# Fitting a nanobody to a DUF2591 protein

Water is hard to replace. To cover a site that mixes greasy side chains with charged residues and a polar stretch of β-strand, a binder has to bury the first while finding new partners for the rest. That was the problem posed by this target, a DUF2591 domain-containing protein from Paraburkholderia.

Target sequence: MNVVELTGADLDYWVARAEGYDAEVIAMHGWRYCRIDVPYHGYQVYEPTQNEMLAARIMQKHFYTVGPAPLEDQNEHGGALRVWMAEAQMNPGFHGLCKADSPWVAICRLRVAEAFWGR

Starting nanobody: QVQLVESGGGLVQPGGSLRLSCAASGFTFSKYAMNWYRQVPGQGLEWVTSIISKDLLLYADSVKGRFTVSRDNPKSTVSLQMNSLKPEDTGVYYCMAGPLTGRGPQHWGQGTQVTVSS

Computed backbone of the complex, before any changes:
């Protein structure tokens, strides 16, 4: 698994795996999405990379900090893009930091790296 | 031929700082996660930090807040800024390149000695 190449449904899938869900990626009508199988409730769409409520729940559960990246990490060009940073501060044995153009993607990539890198 | 060369080690007092550098050649640098390991005398290799990309960094608990890893893909270098050094940081520090896909050969440098002592 190459976490820096994960986007969209594939990243959503690995976040679901990190969170302990039974997940799969479905290709339907020209697009791909992740769903989880919730016992007694059936399949539900799982899109933490695009769903701020799901991403916030991951951040809260794992005590991540999320905010704008430091100014030195913003683009040096005059119309600099906003860069977001997520950081794992409270997890024992291991600390991580991820930057992305989306706070949700930063949270998601950090969660996947924390769960699977070096393990 | 693949080569990783560490530099910047030395002797420093507790509380001091050092900056290690690792120069890479012979492979496509941007396609590799770069790692620092250290060998403490009488112990096995200890993972210190990984920089999976310029935007995804991981640190061992023992170095959190004291060490900062960075990479410069155009220059094919990875650096380790070590602050607030402690005697337990003493060891030989190795740079390692591992493929992002998790499969394929790892490449190791020869190491640079860091000694933290009064």

Every structure here, and the effect of every substitution, was inferred by computation rather than measured. Residues are numbered sequentially along each chain, not by an antibody scheme. All substitutions were made in the nanobody, and each candidate was compared with the template, the best design up to that point.

## 1. Positions 55 and 100

The first candidate had tyrosine in place of both Asp55 and Leu100. Asp55, in the CDR2 loop, made a backbone hydrogen bond with the target's Lys99, while Leu100, in CDR3, rested on the target's Val4.

When the pair was modeled, the complex was strongly destabilized. No reliable pose emerged, and neither tyrosine could be blamed individually.

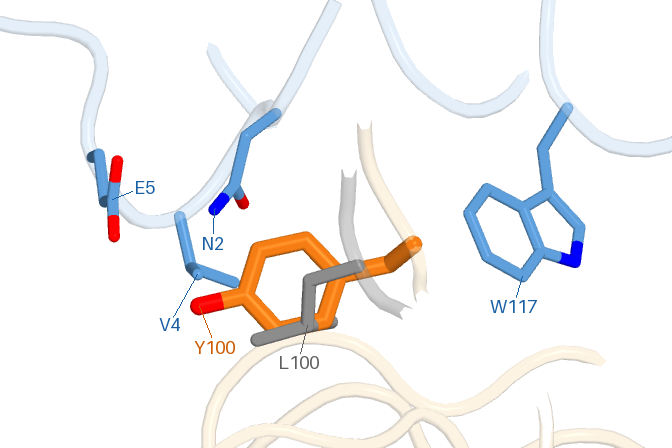
Tyrosine (orange) in place of Leu100 (gray), with the target's Asn2, Val4, Glu5 and Trp117 in blue. In every panel, a dashed line is a polar contact in that particular model; some don't hold up in repeat predictions, and the text doesn't count them.

## 2. Position 58

Arginine went in place of Leu58, a CDR2 residue lying against the target's Phe94 and Trp117.

Under this variant, interaction was predicted to be heavily disfavored, and the nanobody had no dependable placement. Burying a charge between aromatic side chains was probably too costly.

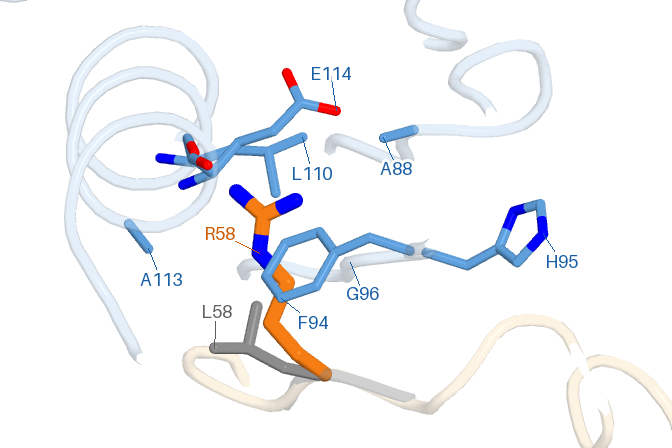
Arginine in place of Leu58, near the target's Phe94, Leu110, Ala113 and Glu114.

## 3. Positions 33 and 100

This candidate combined proline in place of Ala33, which touched the target's Trp117 from CDR1, with tyrosine in place of Leu100, the partner of the target's Val4.

Checked in silico, it looked like a downgrade. Pro33 kept the tryptophan contact, and Tyr100 left Val4 to join it. Uncovering the valine may have hurt, though so might the rigid proline.

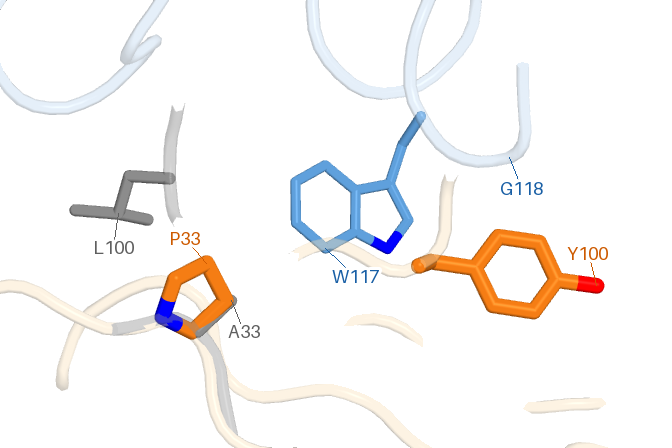
Proline in place of Ala33 and tyrosine in place of Leu100, beside the target's Trp117 and Gly118.

## 4. Position 52

Leucine went in place of Ile52, which touched the target's Val4 and Trp117 from CDR2.

Per the model, this probably boosted affinity, and the candidate became the template. Leu52 kept only the Trp117 contact, so extra contacts did not explain the gain. Moving the side chain's branch away from the backbone may have eased its fit against the indole ring.

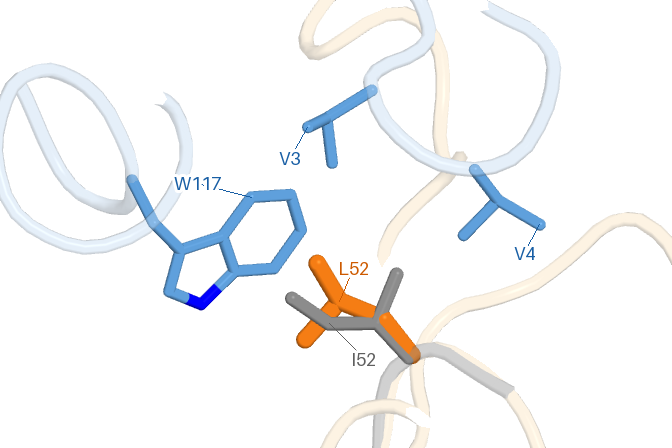
Leucine in place of Ile52, with the target's Val3, Val4 and Trp117.

## 5. Positions 50 and 52

Next came leucine in place of Ser50 and isoleucine in place of Leu52. Both CDR2 residues touched the target's Trp117, and the serine also hydrogen-bonded to it.

The variant was predicted to bind far less avidly than the template, with no trustworthy pose. It differed from the starting nanobody only at position 50, which pointed to Leu50. That side chain could not replace the hydrogen bond and probably crowded the tryptophan.

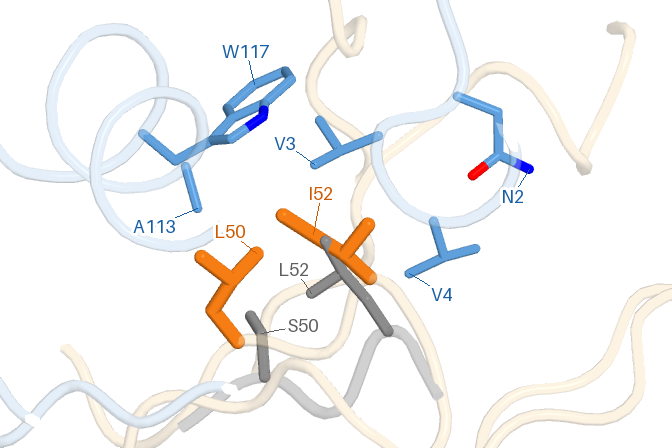
Leucine in place of Ser50 and isoleucine in place of Leu52, near the target's Val4, Ala113 and Trp117.

## 6. Position 58

Phenylalanine went in place of Leu58, the neighbor of the target's Phe94 and Trp117.

With it, the modeled binder held the target less firmly. The ring kept both contacts and added the target's Gly96, Leu110 and Ala113. Elsewhere, the binder's Leu56 lost the target's Val3, its Asp61 traded a hydrogen bond to the target's Gly93 for one to Gln89, and its Lys64 gained a salt bridge to the target's Glu87. Fitting the ring may have shifted the interface at some cost.

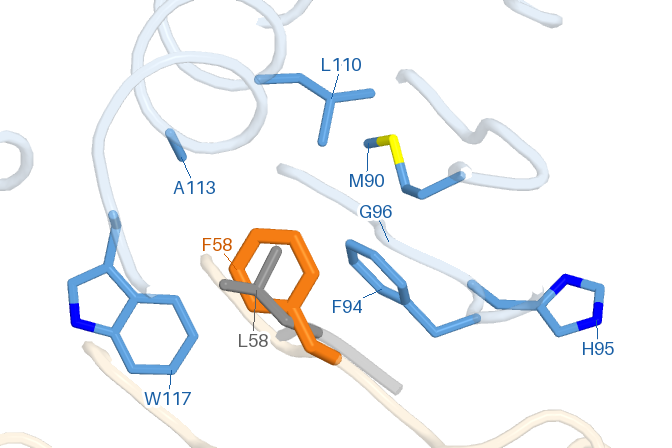
Phenylalanine in place of Leu58, among the target's Phe94, Gly96, Leu110, Ala113 and Trp117.

## 7. Positions 58 and 102

Phenylalanine in place of Leu58 was now joined by asparagine in place of Gly102. The leucine lay against the target's Phe94 and Trp117, while the CDR3 glycine had no lasting contact.

When these were modeled, the complex was greatly destabilized. Phe58 reached the target's Phe94, Gly96 and Trp117, and Asn102 only grazed the target's C-terminal tail. Since phenylalanine alone had cost less, asparagine seemed to add to the damage, perhaps because the loop needed glycine's flexibility.

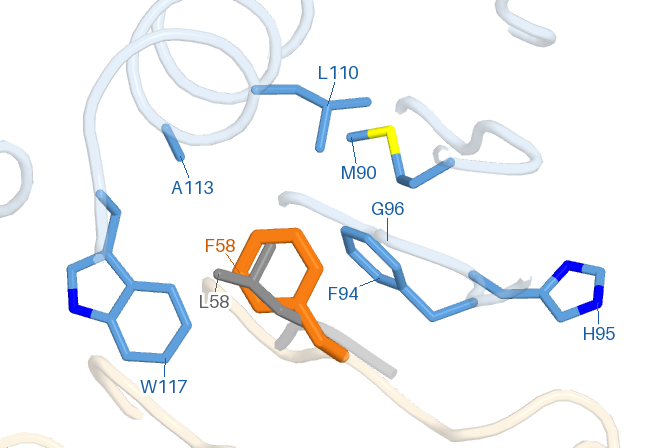
Phenylalanine in place of Leu58, with the target's Phe94, Gly96 and Trp117.

## 8. Position 98

Isoleucine went in place of Gly98, a CDR3 residue with no consistent partner on the target.

Under this variant, interaction was predicted to be essentially unaffected, and the template stayed. Ile98 reached the target's Trp117 while the binder's Ser50 stopped nestling against it, so one contact may simply have offset another.

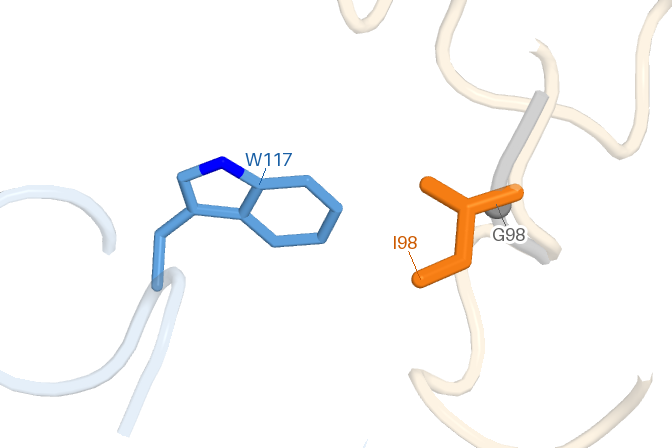
Isoleucine in place of Gly98, beside the target's Trp117.

## 9. Positions 53 and 100

This candidate had tryptophan in place of Ser53, in CDR2, and lysine in place of Leu100. Both original residues touched the target's Val4.

Checked in silico, it looked like a severe downgrade and gave no credible pose. Either bulk or charge could have been unwelcome beside that small hydrophobic side chain.

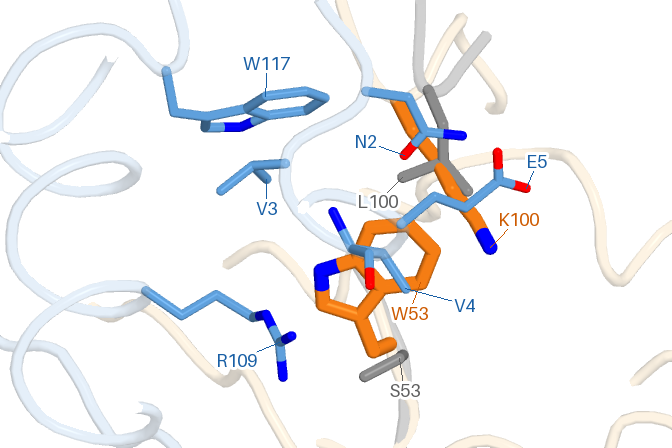
Tryptophan in place of Ser53 and lysine in place of Leu100, near the target's Asn2, Val4 and Glu5.

## 10. Positions 55 and 58

Asparagine went in place of Asp55, and glutamate in place of Leu58. In the template, the aspartate held the target's Lys99 by a salt bridge as well as its backbone bond, and the leucine met the target's Phe94 and Trp117.

Per the model, this probably lowered affinity drastically, leaving the binding geometry uncertain. The pair removed one half of an ion pair and put a charge in a greasy patch, and either could have been responsible.

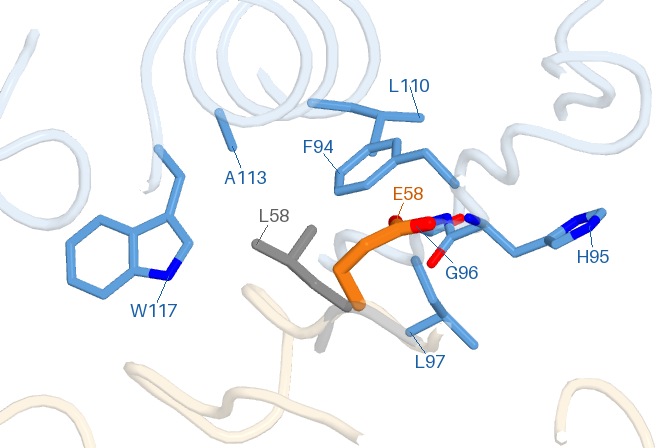
Glutamate in place of Leu58, among the target's Phe94, Leu110, Ala113 and Trp117.

## 11. Position 52

Valine went in place of Leu52, which leaned on the target's Trp117.

The variant was predicted to bind much less avidly than the template, and no convincing complex formed. Valine branches next to the backbone like isoleucine but is a carbon shorter, so it probably left a gap beside the tryptophan.

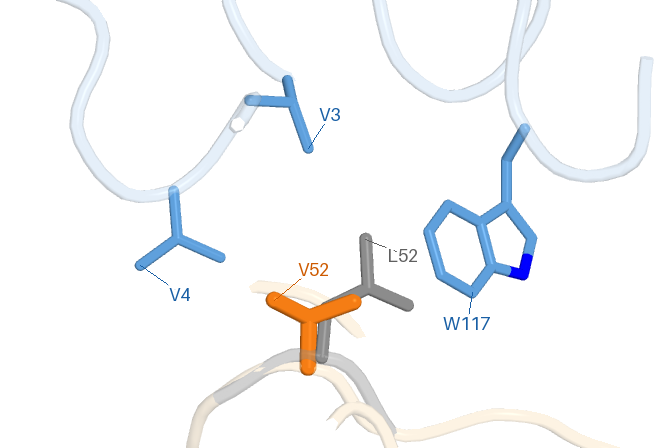
Valine in place of Leu52, with the target's Val3, Val4 and Trp117.

## 12. Positions 99 and 100

CDR3 received tryptophan in place of Pro99, which had no regular contact, and phenylalanine in place of Leu100, which covered the target's Val4.

With both, the binder was predicted to hold the target less firmly. Trp99 found the target's Asn2, while Phe100 moved to the target's Phe116, Trp117 and Gly118, making a backbone bond with the last. The binder's Leu56 picked up Val4, but its Ala33 lost Trp117. The new contacts apparently did not repay the rearrangement.

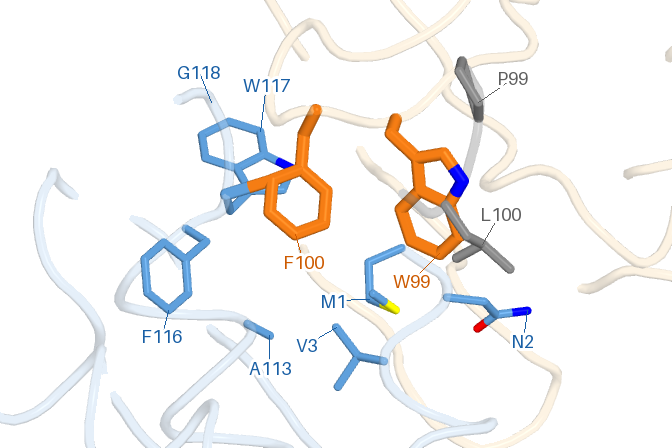
Tryptophan in place of Pro99 and phenylalanine in place of Leu100, near the target's Asn2, Phe116, Trp117 and Gly118.

## 13. Position 52

Phenylalanine went in place of Leu52, again at the contact with the target's Trp117.

When it was modeled, the complex was destabilized. Phe52 touched Trp117 and also the target's Val3, but the binder's Ser50 no longer sat snugly against the tryptophan. The ring was probably too large for this shared space.

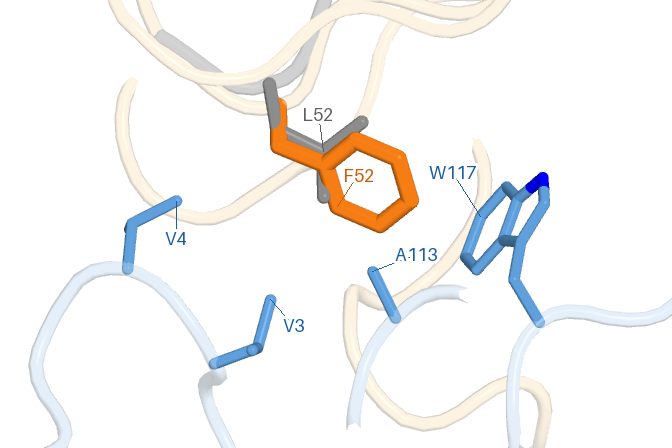
Phenylalanine in place of Leu52, with the target's Val3, Val4, Ala113 and Trp117.

## 14. Positions 58 and 101

Phenylalanine in place of Leu58 was paired with aspartate in place of Thr101. The leucine touched the target's Phe94 and Trp117, while the CDR3 threonine only brushed the target's Met1.

Under this variant, interaction was predicted to be favored, and both substitutions entered the template. Phe58 lay against the target's Phe94, Gly96, Leu110 and Ala113, leaving Trp117, and the binder's Leu56 lost the target's Val3.

Phenylalanine alone had been a setback, so Asp101 made the difference in this pairing. Its faint contacts with the target's Met1 and Asn2 explained little, although attraction to the positively charged N-terminus was one possibility.

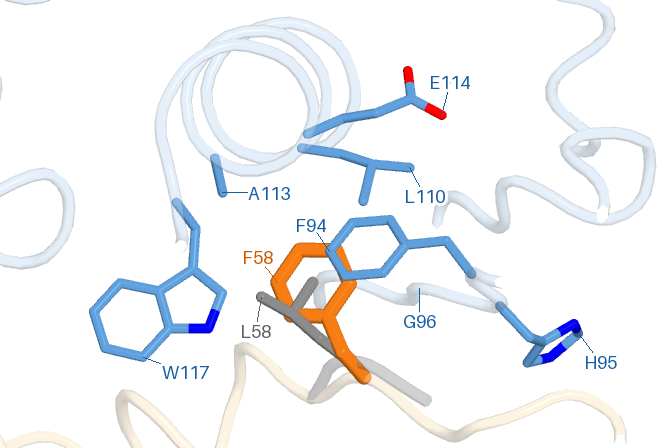
Phenylalanine in place of Leu58, shown with the target's Phe94, Gly96, Leu110 and Ala113.

## 15. Positions 50 and 54

CDR2 received phenylalanine in place of Ser50 and tyrosine in place of Lys54. The serine now only skimmed the target's Trp117, as the lysine did the target's His77 and Lys99.

Checked in silico, this looked like a major downgrade, with no well-defined pose. Crowding at position 50 would fit the earlier leucine result, but the tyrosine could also have contributed.

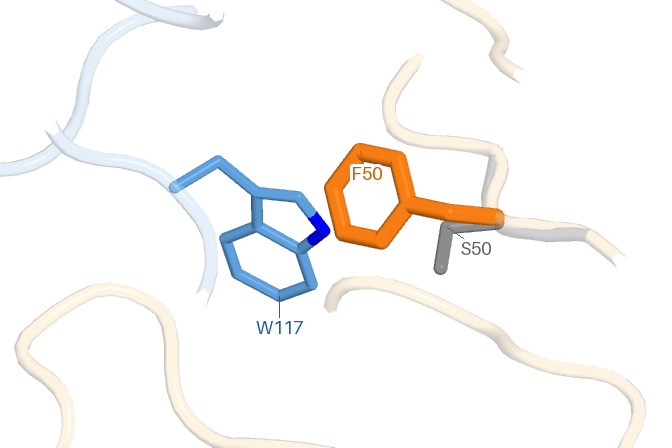
Phenylalanine in place of Ser50, beside the target's Trp117.

## 16. Positions 52 and 99

This candidate had phenylalanine in place of Leu52, a partner of the target's Trp117, and asparagine in place of Pro99, which made no persistent contact.

Per the model, it probably lowered affinity. Phe52 again reached the target's Val3 and Trp117, and Asn99 grazed the latter. The binder's Ser50 regained its hydrogen bond to Trp117 and its Leu56 met the target's Leu110, but its Leu100 lost the target's Val4. The ring may again have been oversized, though losing proline could also have loosened CDR3.

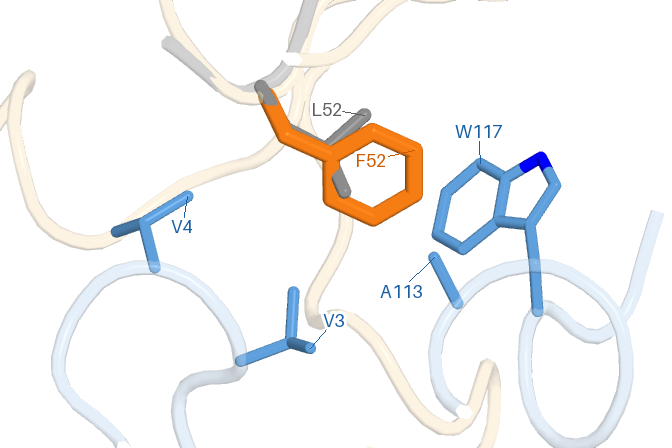
Phenylalanine in place of Leu52, near the target's Val3, Ala113 and Trp117.

## 17. Position 35

Arginine went in place of Asn35, a CDR1 residue in slight contact with the target's Trp117.

The variant was predicted to bind far less avidly than the template and could not be placed reliably. Arginine can stack on tryptophan, but here there was probably no room for such a long, charged side chain.

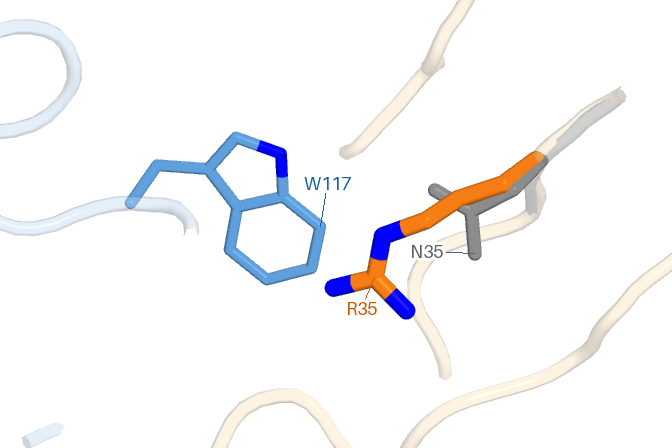
Arginine in place of Asn35, beside the target's Trp117.

## 18. Positions 50 and 54

Tryptophan went in place of Ser50, which lightly touched the target's Trp117, and serine in place of Lys54, which skirted the target's His77 and Lys99.

With these, the modeled binder held the target much less firmly. Trp50 met Trp117, Ser54 made a backbone hydrogen bond to Lys99, and the binder's Asp61 bonded to the target's Gln89. However, the binder's Ala33 and Leu52 both lost Trp117, and its Leu100 lost the target's Val4. The new indole may have wedged the partners apart, although it was not tested alone.

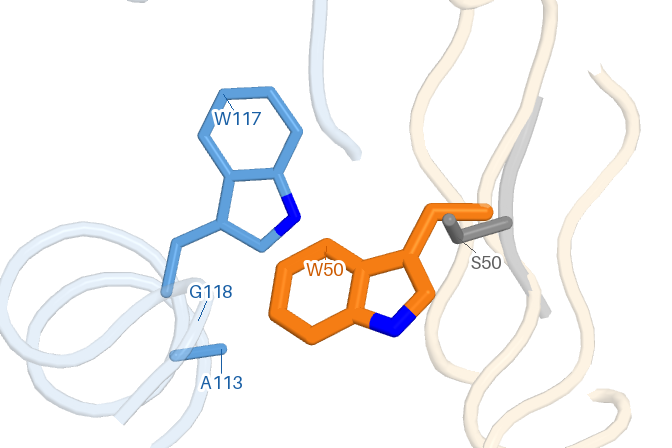
Tryptophan in place of Ser50, with the target's Ala113, Trp117 and Gly118.

## The resulting design

Candidate 14 was the best overall, with leucine in place of Ile52, phenylalanine in place of Leu58 and aspartate in place of Thr101. Its interface was modeled with confidence, and it was predicted to bind far better than the starting nanobody.

Final sequence: QVQLVESGGGLVQPGGSLRLSCAASGFTFSKYAMNWYRQVPGQGLEWVTSILSKDLLFYADSVKGRFTVSRDNPKSTVSLQMNSLKPEDTGVYYCMAGPLDGRGPQHWGQGTQVTVSS

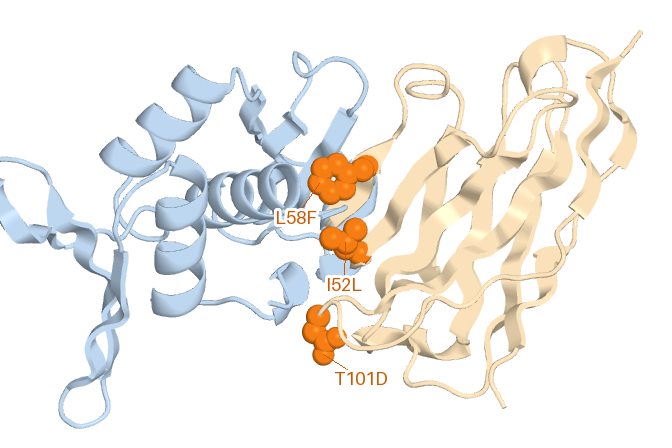
The final complex, with the target in pale blue, the binder in pale orange and the side chains that differ from the start as orange spheres.

## What this target wants

The predictions favored a binder that used CDR2 to pair with the target's strand. The binder's Asp55, Leu57 and Tyr59 made backbone hydrogen bonds with the target's Lys99, Leu97 and His95, respectively. Salt bridges ran from the binder's Asp55 to Lys99 and from its Lys31 to the target's Glu5, while its Leu56 lay against the target's Cys98, Arg109 and Ala113.

Around the target's Trp117, the predictions favored close fit over bulk. Leucine suited binder position 52 better than isoleucine, valine or phenylalanine, and every candidate that enlarged the binder's Ala33, Asn35 or Ser50 fared worse.

Beside the target's Phe94, binder position 58 did best with a hydrophobic side chain, though phenylalanine paid off only together with Asp101. The target's Val4 was best served by the binder's Ser53 and Leu100, although these were only ever changed alongside other residues.

The predictions argued against charge at position 58, large side chains at position 50 and asparagine in place of Gly102. They also argued against chasing contacts for their own sake, since several candidates added new ones, displaced old ones and were expected to bind more weakly.